# Editing a minibinder against biogenesis of lysosome-related organelles complex 1 subunit 7

The target is biogenesis of lysosome-related organelles complex 1 subunit 7, from Glomeromycetes.

Target sequence: MADNAEPARKHTDDDLTQSGDSTDEKLVEGIMTLLTPIVHEMDTSIVSVKSSQEALSKEIERLLAELQLFAEASEPSPIQPSVQKLMNARKRLTTTNQTLKIVSDRIKKIYAQVDKENSTI

Starting binder: SNGLGIVGEFVKQEDEARKAAREGEAAYKKAKSPEEKRKALYDRIESLIKIAGKNADNEAAREAKEALKDLKRVLEAN

A model of the two together, with the target as the first chain:
Amino acid sequence: MADNAEPARKHTDDDLTQSGDSTDEKLVEGIMTLLTPIVHEMDTSIVSVKSSQEALSKEIERLLAELQLFAEASEPSPIQPSVQKLMNARKRLTTTNQTLKIVSDRIKKIYAQVDKENSTI
Amino acid sequence: SNGLGIVGEFVKQEDEARKAAREGEAAYKKAKSPEEKRKALYDRIESLIKIAGKNADNEAAREAKEALKDLKRVLEAN
């Protein structure tokens, strides 16, 4: 962060070859074109995994509700330690989905930058 | 290159497992005896193990699978 150089300010000795107006635009466009399909594939995969983990978490929650009723009807219940492990696993699935949302949001921002044309907002 | 094929398999597998889990839920509600309720729970646990196993690269899914396996063992023993 300390060297946030302003690209329009200097023709440094080394960066001149990359700072040509037309050349920089074509290089950036080329890189963004190569990245677009990769970013799209990553976003599709993340959305699919997130959806799958949400569905798993919901089914585990439904199962836990029924297991609690079953355990209350069967006393003492030997399933309680396993129910606790399952509750903890569901909590971790929820945490992982929050992380996947953060990653997905970052990918969407990259996608928006690639989709931007000449800064025409 | 196989990213889209992997996504298609995730969606198809989730649909099958969710259907199996819903059938187990319905069977539990219809069950008239403790034996029938136990079988319905067992079948649902089996379905969820399959779902979690297909996502084993995810640590949270792996933990869910192990907890489901533990639960299955307890149901078999009792």
């Amino acid at each position: 962060m300390a060297d946030n150089a302003e690209p329009a300010r200097k023709h440094t000795d080394d960066d001149l070859t990359q700072s040509g107006d037309s050349t920089d635009e074509k290089l950036v466009e080329g890189i963004m074109t190569l990245l677009t399909p990769i970013v799209h594939e990553m976003d599709t995969s993340i959305v699919s995994v997130k959806s799958s983990q949400e569905a798993l978490s919901k089914e585990i929650e439904r199962l836990l509700a029924e297991l609690q009723l079953f355990a209350e009807a069967s006393e003492p219940s030997p399933i309680q330690p396993s129910v606790q492990k399952l509750m903890n696993a569901r909590k971790r699935l929820t945490t992982t989905n929050q992380t996947l949302k953060i990653v997905s949001d970052r990918i969407k921002k990259i996608y928006a930058q690639v989709d931007k044309e000449n800064s025409t907002i | 290159s196989n990213g889209l094929g992997i996504v298609g398999e995730f969606v198809k597998q989730e649909d099958e497992a969710r259907k199996a889990a819903r059938e187990g839920e319905a069977a539990y509600k219809k069950a008239k005896s403790p034996e029938e309720k136990r079988k319905a729970l067992y079948d649902r646990i089996e379905s969820l193990i399959k779902i979690a196993g297909k996502n084993a690269d995810n640590e949270a899914a792996r933990e869910a699978k192990e907890a489901l396996k533990d639960l299955k063992r307890v149901l078999e023993a009792n």

All structures here are computed, so every effect on binding is a prediction rather than a measurement.

## 1. Binder positions 22, 41 and 67

The first variant changes arginine 22 to glutamate, leucine 41 to asparagine and alanine 67 to tyrosine, one edit per helix. Arg22 forms a salt bridge with target Glu59, Leu41 lies against target Leu67 and Phe70, and Ala67 meets target Lys85 and Leu86.

Predicted affinity is compromised, and the starting binder remains the parent sequence. The variant has no reliable placement on the target. Charge reversal, lost hydrophobic contact or crowding could each be responsible.

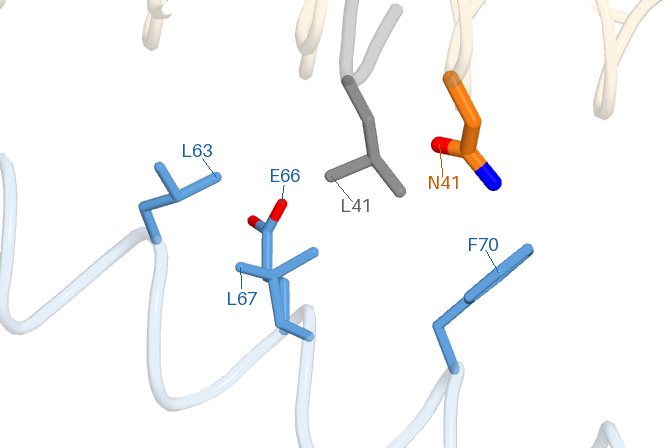
Leucine 41 to asparagine, overlaid on the parent pose, with the old side chain gray, the new one orange, and target Leu63, Glu66, Leu67 and Phe70 blue. Here and below, any dashes link polar atoms that lie close in one sampled model; the text goes by what most predictions agree on, which may be fewer bonds.

## 2. Binder positions 28 and 58

The edits are tyrosine 28 to phenylalanine in helix 1 and asparagine 58 to arginine in a loop. Tyr28 rests on target Glu66, and Asn58 hydrogen-bonds to target Gln53.

The computed verdict is an impaired binder, and neither edit is kept. The pose is uncertain, but the tyrosine hydroxyl may matter, or arginine may be too long to replace the asparagine's bond.

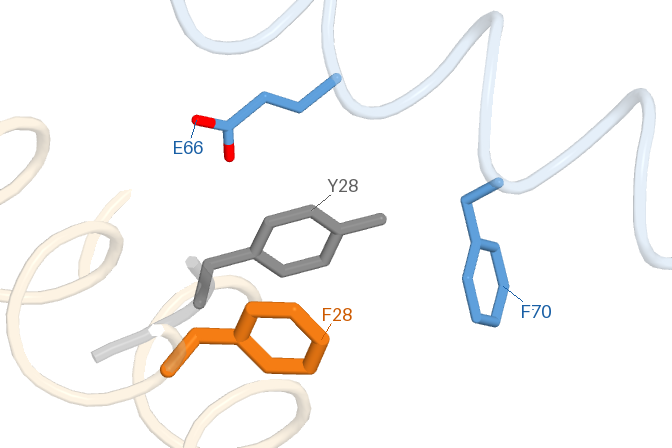
Tyrosine 28 to phenylalanine, overlaid on the parent pose beside target Glu66 and Phe70.

## 3. Binder positions 22 and 63

This variant changes arginine 22 to lysine and, in helix 3, glutamate 63 to leucine. The old residues form salt bridges with target Glu59 and Arg92, respectively.

The model suggests lower affinity, so the parent sequence stands. No dependable complex emerges. Lysine keeps its charge whereas leucine cannot form a salt bridge, which makes position 63 the likelier cause, though neither edit is tested alone.

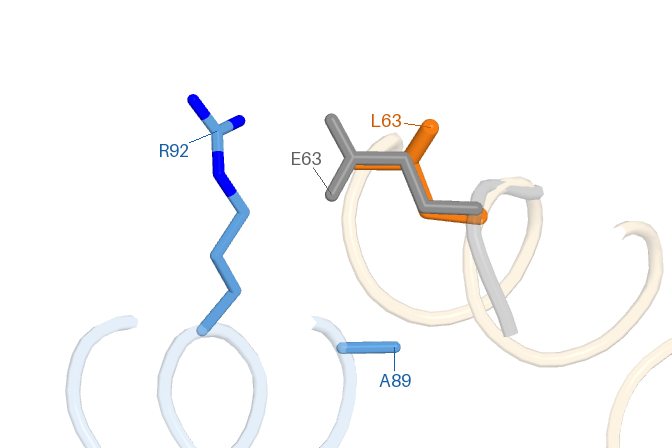
Glutamate 63 to leucine, with target Ala89 and Arg92.

## 4. Binder positions 14 and 55

Next come glutamate 14 to serine in helix 1 and asparagine 55 to histidine in the loop after helix 2. Glu14 lies against target Ser52, to which Asn55 hydrogen-bonds.

Predicted affinity is improved, and both edits enter the parent sequence. His55 packs against and hydrogen-bonds to target Ser52 and Gln53, while Ser14 only grazes that serine. The histidine ring plausibly suits this polar patch by offering a flat surface along with bonding nitrogens, although removing the glutamate may also help.

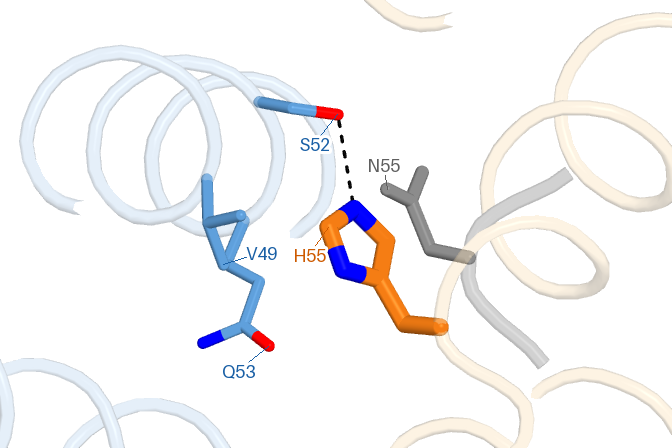
Asparagine 55 to histidine, with target Val49, Ser52 and Gln53.

## 5. Binder positions 7, 11 and 48

The edits are valine 7 to methionine, valine 11 to alanine and leucine 48 to lysine. In helix 1, Val7 contacts target Ser45 and Val11 brushes target Ser48. Leu48, in helix 2, sits against target Glu59 and Leu63.

The predicted verdict is a severely impaired binder, and the edits are dropped. The docking is unresolved, but burying a charge beside target Leu63 is a plausible cost.

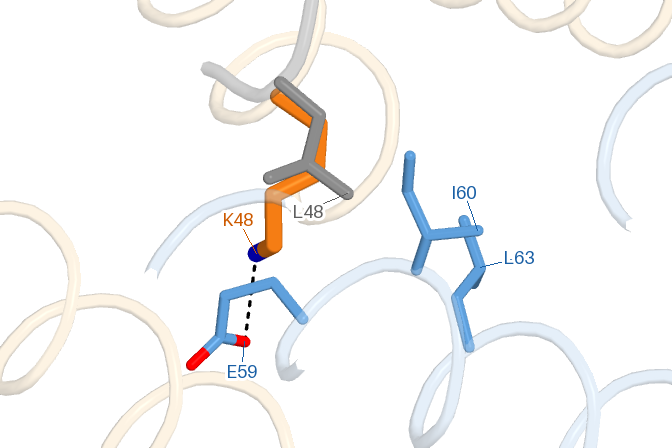
Leucine 48 to lysine, with target Glu59, Ile60 and Leu63.

## 6. Binder positions 25, 41 and 48

This variant combines glutamate 25 to arginine, leucine 41 to phenylalanine and leucine 48 to threonine. Glu25, in helix 1, pairs with target Arg62 but lies near target Glu59 and Glu66. The leucines cover target Leu67, Glu59 and Leu63.

The model puts affinity far below that of the parent sequence, which stays. No trustworthy pose results. Reshaping both leucines may spoil the fit of helix 2, and Arg25 could repel target Arg62.

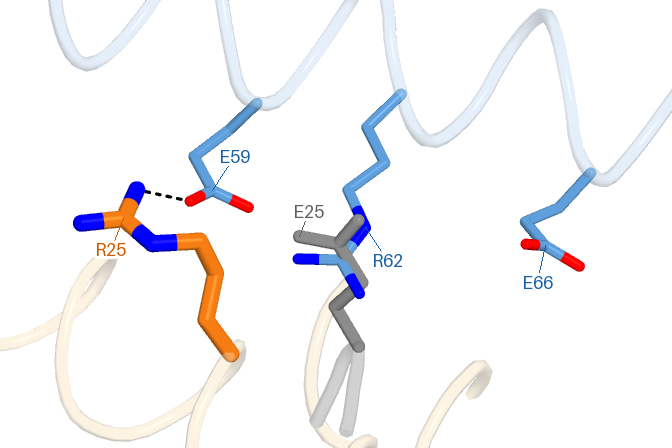
Glutamate 25 to arginine, with target Glu59, Arg62 and Glu66.

## 7. Binder positions 3 and 48

Here glycine 3 to leucine accompanies leucine 48 to phenylalanine. Gly3, early in helix 1, scarcely reaches target Glu41, while Leu48 contacts target Glu59 and Leu63.

Predicted affinity is badly compromised, with no settled binding mode, and both edits are discarded. Charged, smaller and aromatic replacements for Leu48 have now all accompanied large losses, suggesting that its shape matters as well as its hydrophobicity.

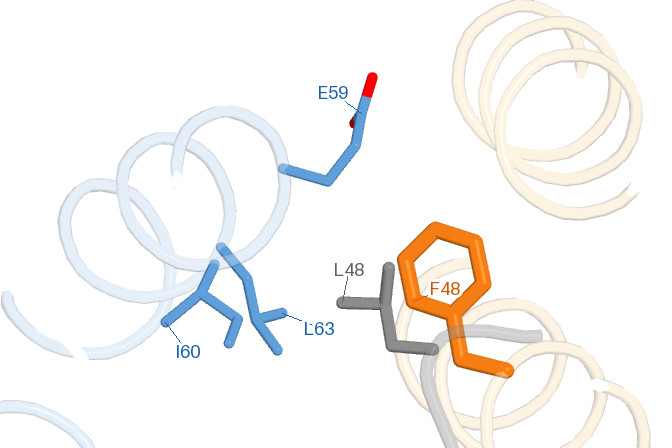
Leucine 48 to phenylalanine, overlaid on the parent pose beside target Glu59, Ile60 and Leu63.

## 8. Binder positions 3, 25 and 51

The edits are glycine 3 to serine, glutamate 25 to aspartate and isoleucine 51 to alanine. Gly3 skims target Glu41, Glu25 pairs with target Arg62, and Ile51 in helix 2 covers target Leu56.

The variant is predicted to be an impaired binder and is set aside. Ser3 finds no steady partner, Asp25 keeps the salt bridge, and Ala51 hardly reaches target Leu56. Some helix 1 packing also disappears. Uncovering the target leucine probably contributes to the loss.

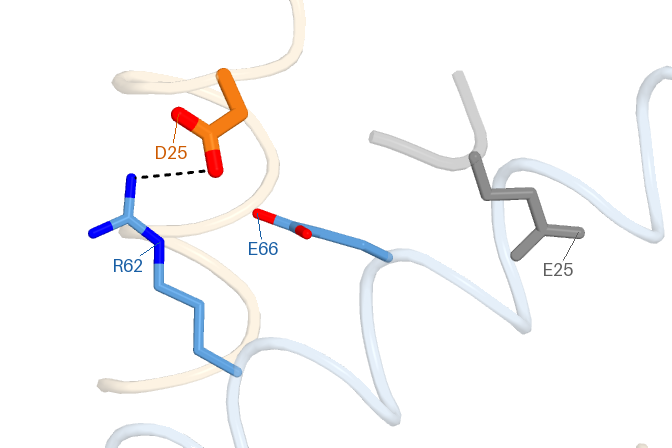
Glutamate 25 to aspartate, with the parent overlaid on the variant's pose beside target Arg62 and Glu66.

## 9. Binder positions 18, 25 and 44

This variant changes arginine 18 to leucine, glutamate 25 to serine and arginine 44 to glutamine. Arg18 in helix 1 touches target Ala55, and Glu25 pairs with target Arg62. Arg44 in helix 2 lies along target Arg62 and Leu63 and forms a salt bridge with target Glu66.

The model suggests higher affinity, and all three edits carry forward. Leu18 contacts target Ala55 and Glu59. Ser25 and Gln44 both hydrogen-bond to target Glu66, and Gln44 still touches target Leu63. Because this stretch of target mixes charges, neutral side chains may gain by bonding without repelling a neighbor.

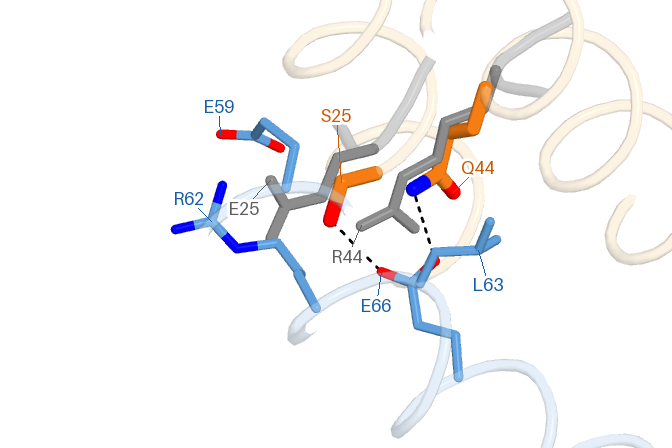
Arginine 44 to glutamine and glutamate 25 to serine, with target Glu59, Arg62, Leu63 and Glu66.

## 10. Binder positions 22 and 75

Arginine 22 to glutamate now comes with leucine 75 to asparagine. Arg22 pairs with target Glu59 near target Arg62, and Leu75 in helix 3 lightly touches target Phe70.

Predicted affinity is heavily compromised, so the parent sequence is unchanged. The variant cannot be placed reliably. Glu22 would face another acid, and Asn75 might destabilize the binder's own helix.

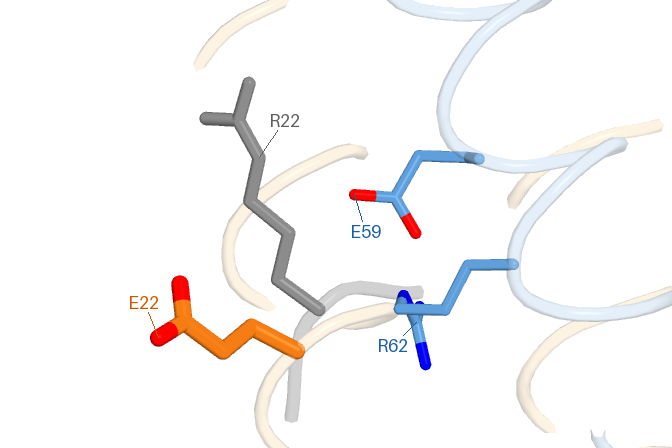
Arginine 22 to glutamate, with target Glu59 and Arg62.

## 11. Binder positions 7 and 14

Both edits lie in helix 1: valine 7 to isoleucine and serine 14 to threonine. Val7 contacts target Ser45, and Ser14 just reaches target Ser52.

The computed verdict is an improved binder, which becomes the parent sequence. Ile7 spans target Thr44 and Ser45, and Thr14 settles against target Ser52. Each side chain gains one carbon, probably filling a small gap without much change in chemistry.

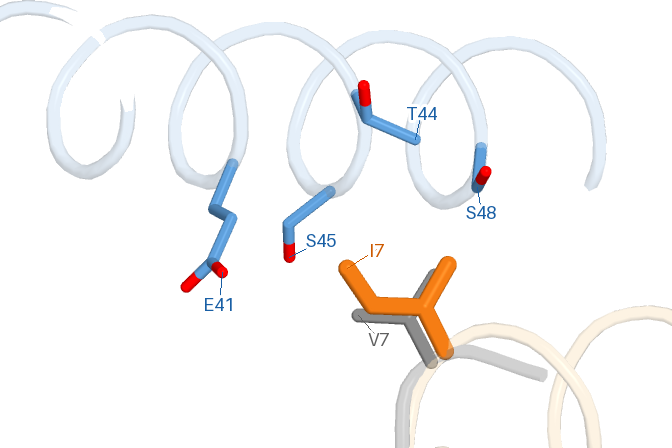
Valine 7 to isoleucine, with target Glu41, Thr44, Ser45 and Ser48.

## 12. Binder positions 22, 68 and 71

The edits are arginine 22 to lysine, leucine 68 to phenylalanine and leucine 71 to lysine. Arg22 pairs with target Glu59. In helix 3, Leu68 meets target Leu86, and Leu71 meets target Leu67, Ile79 and Ser82.

The model suggests much lower affinity and gives no clear pose, so nothing is kept. Lys71 would put a charge in a largely hydrophobic site, and Phe68 may be too bulky.

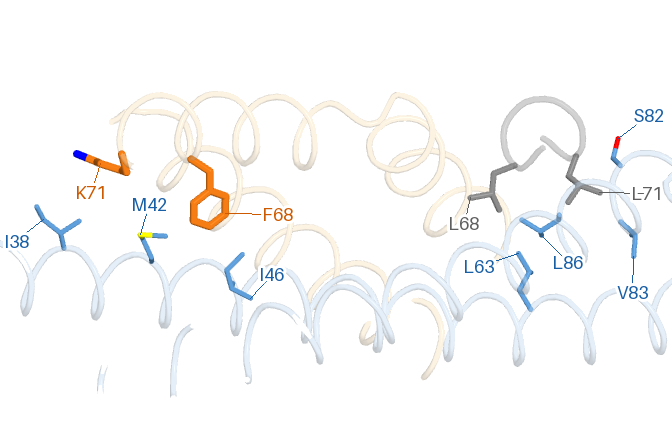
Leucine 71 to lysine and leucine 68 to phenylalanine, overlaid on the parent pose among target residues including Leu63, Ser82, Val83 and Leu86.

## 13. Binder positions 34, 63 and 70

This variant changes proline 34 to tryptophan, glutamate 63 to tyrosine and aspartate 70 to tyrosine. Pro34 in helix 2 grazes target Phe70, while the two helix 3 acids pair with target Arg92 and Lys85, respectively.

Predicted affinity is severely compromised, and the parent sequence stays. The geometry is uncertain, but tyrosines cannot replace the salt bridges that likely hold helix 3 against these basic residues.

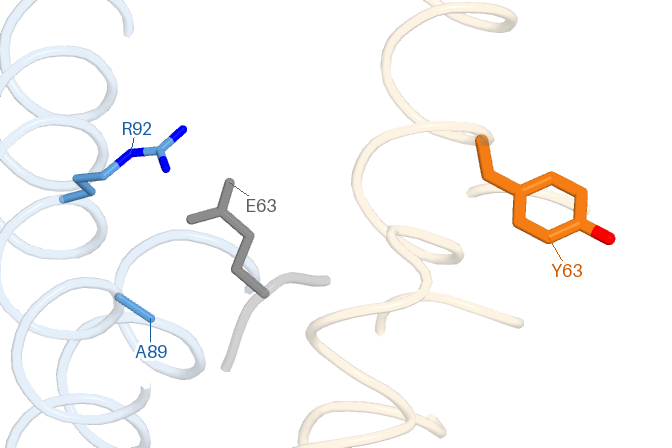
Glutamate 63 to tyrosine, overlaid on the parent pose beside target Ala89 and Arg92.

## 14. Binder positions 44 and 67

Next are glutamine 44 to phenylalanine and alanine 67 to isoleucine. Gln44 touches target Leu63 and hydrogen-bonds to target Glu66, and Ala67 sits against target Lys85 and Leu86.

The prediction is a greatly impaired binder without a convincing pose, and both edits are dropped. Phenylalanine cannot make the glutamine's hydrogen bond, and isoleucine, like tyrosine earlier, may overfill the space at position 67.

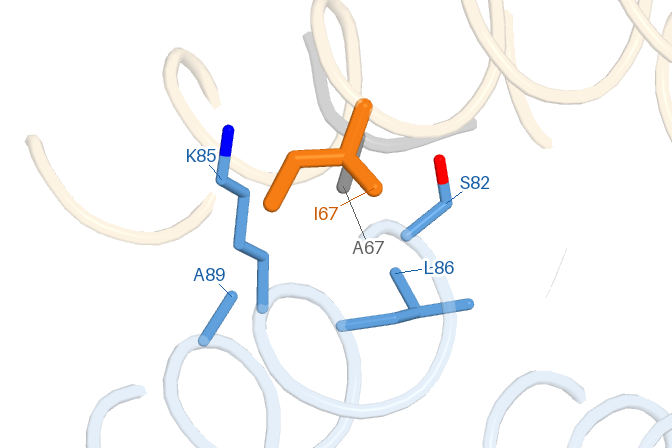
Alanine 67 to isoleucine, with target Ser82, Lys85, Leu86 and Ala89.

## 15. Binder positions 25, 44 and 55

The edits are serine 25 to glutamate, glutamine 44 to tyrosine and histidine 55 to asparagine. Ser25 and Gln44 hydrogen-bond to target Glu66, while His55 covers target Val49, Ser52 and Gln53.

Modeled affinity ends up far lower, so the parent sequence holds. The complex is poorly defined. An acid returning beside target Glu66, a bulky ring at 44 and a smaller loop residue could all contribute.

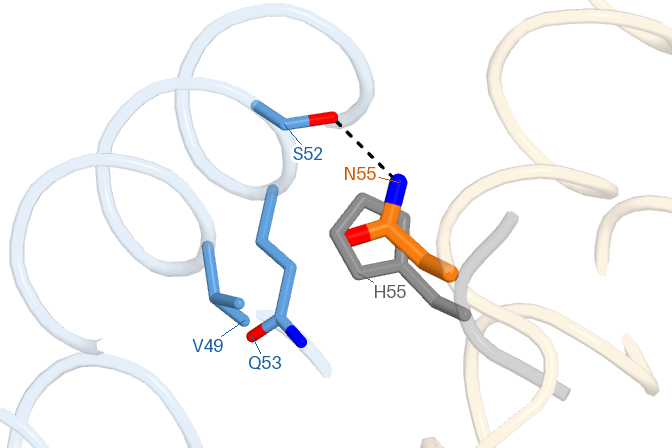
Histidine 55 to asparagine, with target Val49, Ser52 and Gln53.

## 16. Binder positions 21 and 74

Here alanine 21 to valine accompanies valine 74 to leucine. Ala21 in helix 1 makes only glancing contact with target Glu59, and Val74, late in helix 3, rests on target Pro78 and Ile79.

Predicted affinity is improved, and both edits join the parent sequence. Val21 now lies against target Glu59, and Leu74 keeps the valine's partners. Slightly larger aliphatic groups may fit more snugly, although binder Leu48 loses contact with target Leu56 and Ile60.

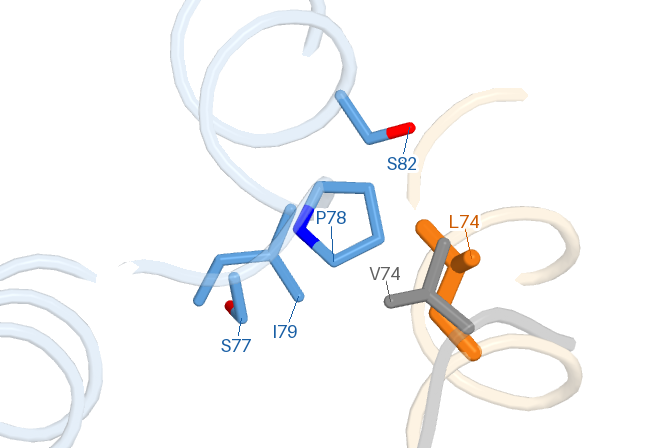
Valine 74 to leucine, with target Ser77, Pro78, Ile79 and Ser82.

## 17. Binder positions 10 and 68

This variant changes phenylalanine 10 to valine and leucine 68 to serine. Phe10 in helix 1 spreads over target Ser48, Val49 and Ser52, and Leu68 meets target Leu86.

The computed verdict is a badly impaired binder, which is not kept. No firm pose emerges, but both edits remove nonpolar surface that probably supports the interface.

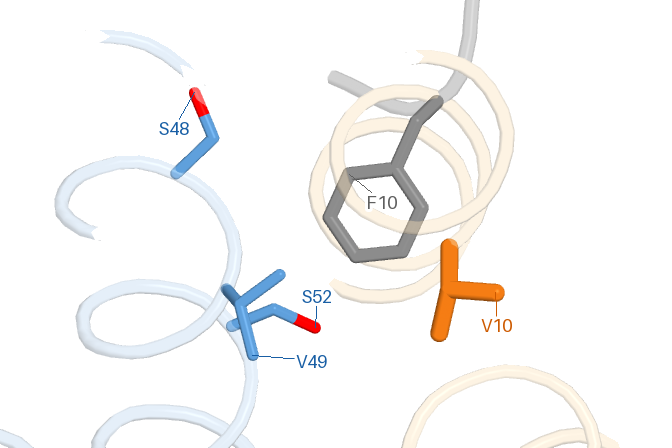
Phenylalanine 10 to valine, overlaid on the parent pose beside target Ser48, Val49 and Ser52.

## 18. Binder positions 4 and 71

The edits are leucine 4 to tyrosine and leucine 71 to serine. Leu4 in helix 1 touches target Glu41 and Thr44, and Leu71 nestles among target Ile79, Ser82 and Leu86.

The model suggests far lower affinity and leaves the placement in doubt, so the edits are discarded. Serine, like lysine before it, probably cannot supply the hydrophobic packing at position 71, though Tyr4 may share the blame.

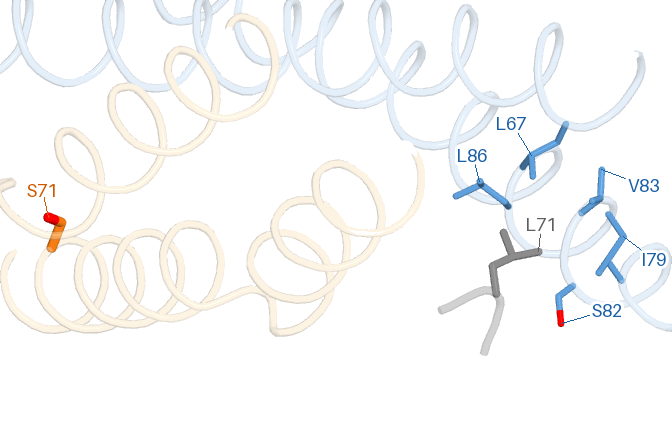
Leucine 71 to serine, overlaid on the parent pose beside target Leu67, Ile79, Ser82, Val83 and Leu86.

## 19. Binder positions 7, 25 and 55

This variant combines isoleucine 7 to proline, serine 25 to glutamate and histidine 55 to asparagine. Ile7 contacts target Thr44 and Ser45, Ser25 bonds to target Glu66, and His55 covers target Val49, Ser52 and Gln53.

Predicted affinity is greatly compromised, and the parent sequence stands. Pro7 makes no lasting contact and may distort helix 1. Glu25 regains its salt bridge to target Arg62 but sits near the like charges of target Glu59 and Glu66. Asn55 keeps the hydrogen bonds yet no longer packs against target Val49 or Ser52.

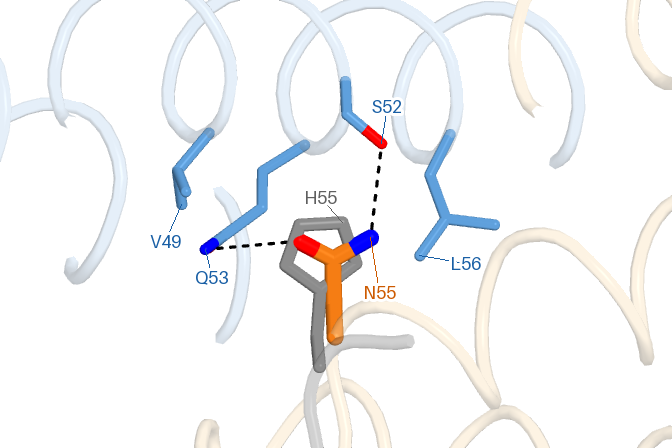
Histidine 55 to asparagine, with target Val49, Ser52, Gln53 and Leu56.

## The resulting binder

The best design is variant 16, predicted to bind far better than the start: SNGLGIIGEFVKQTDEALKAVREGSAAYKKAKSPEEKRKALYDQIESLIKIAGKHADNEAAREAKEALKDLKRLLEAN

It carries Ile7, Thr14, Leu18, Val21, Ser25, Gln44, His55 and Leu74. These arrived in groups, so none has an independently established effect.

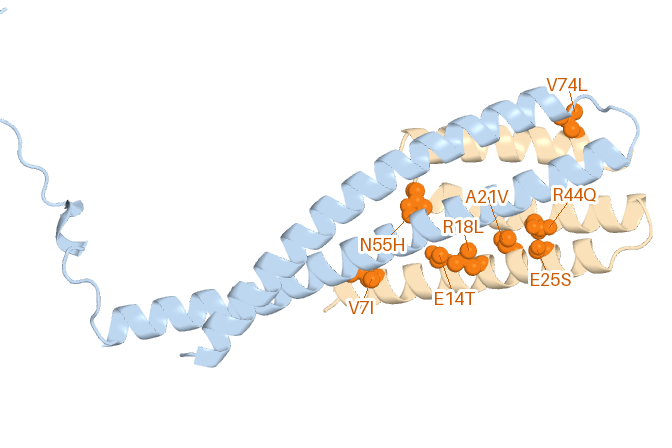
The final complex, with the target pale blue, the binder pale orange and side chains that differ from the start as orange spheres.

## What this target wants from a binder

The predictions favor a closely fitted aliphatic center. Binder Leu41, Ile45, Leu48 and Ile51 cover target Leu56, Leu63, Leu67 and Phe70, while binder Leu68, Leu71 and Leu74 cover target Pro78, Ile79 and Leu86, with a small alanine at binder position 67. Along helix 1, they favor keeping Phe10 and placing medium-sized side chains at 7, 14, 18 and 21.

Among polar contacts, they favor binder His55 and Asn58 near target Gln53, and neutral hydrogen-bonding residues at 25 and 44 facing target Glu66. They also favor retaining the salt bridges from binder Arg22, Glu63 and Asp70 to target Glu59, Arg92 and Lys85, respectively.

The changes to avoid, on these predictions, are polar or aromatic replacements for the central leucines, extra bulk at 67, an acid at 22 or 25, aromatics at 44, and proline within helix 1.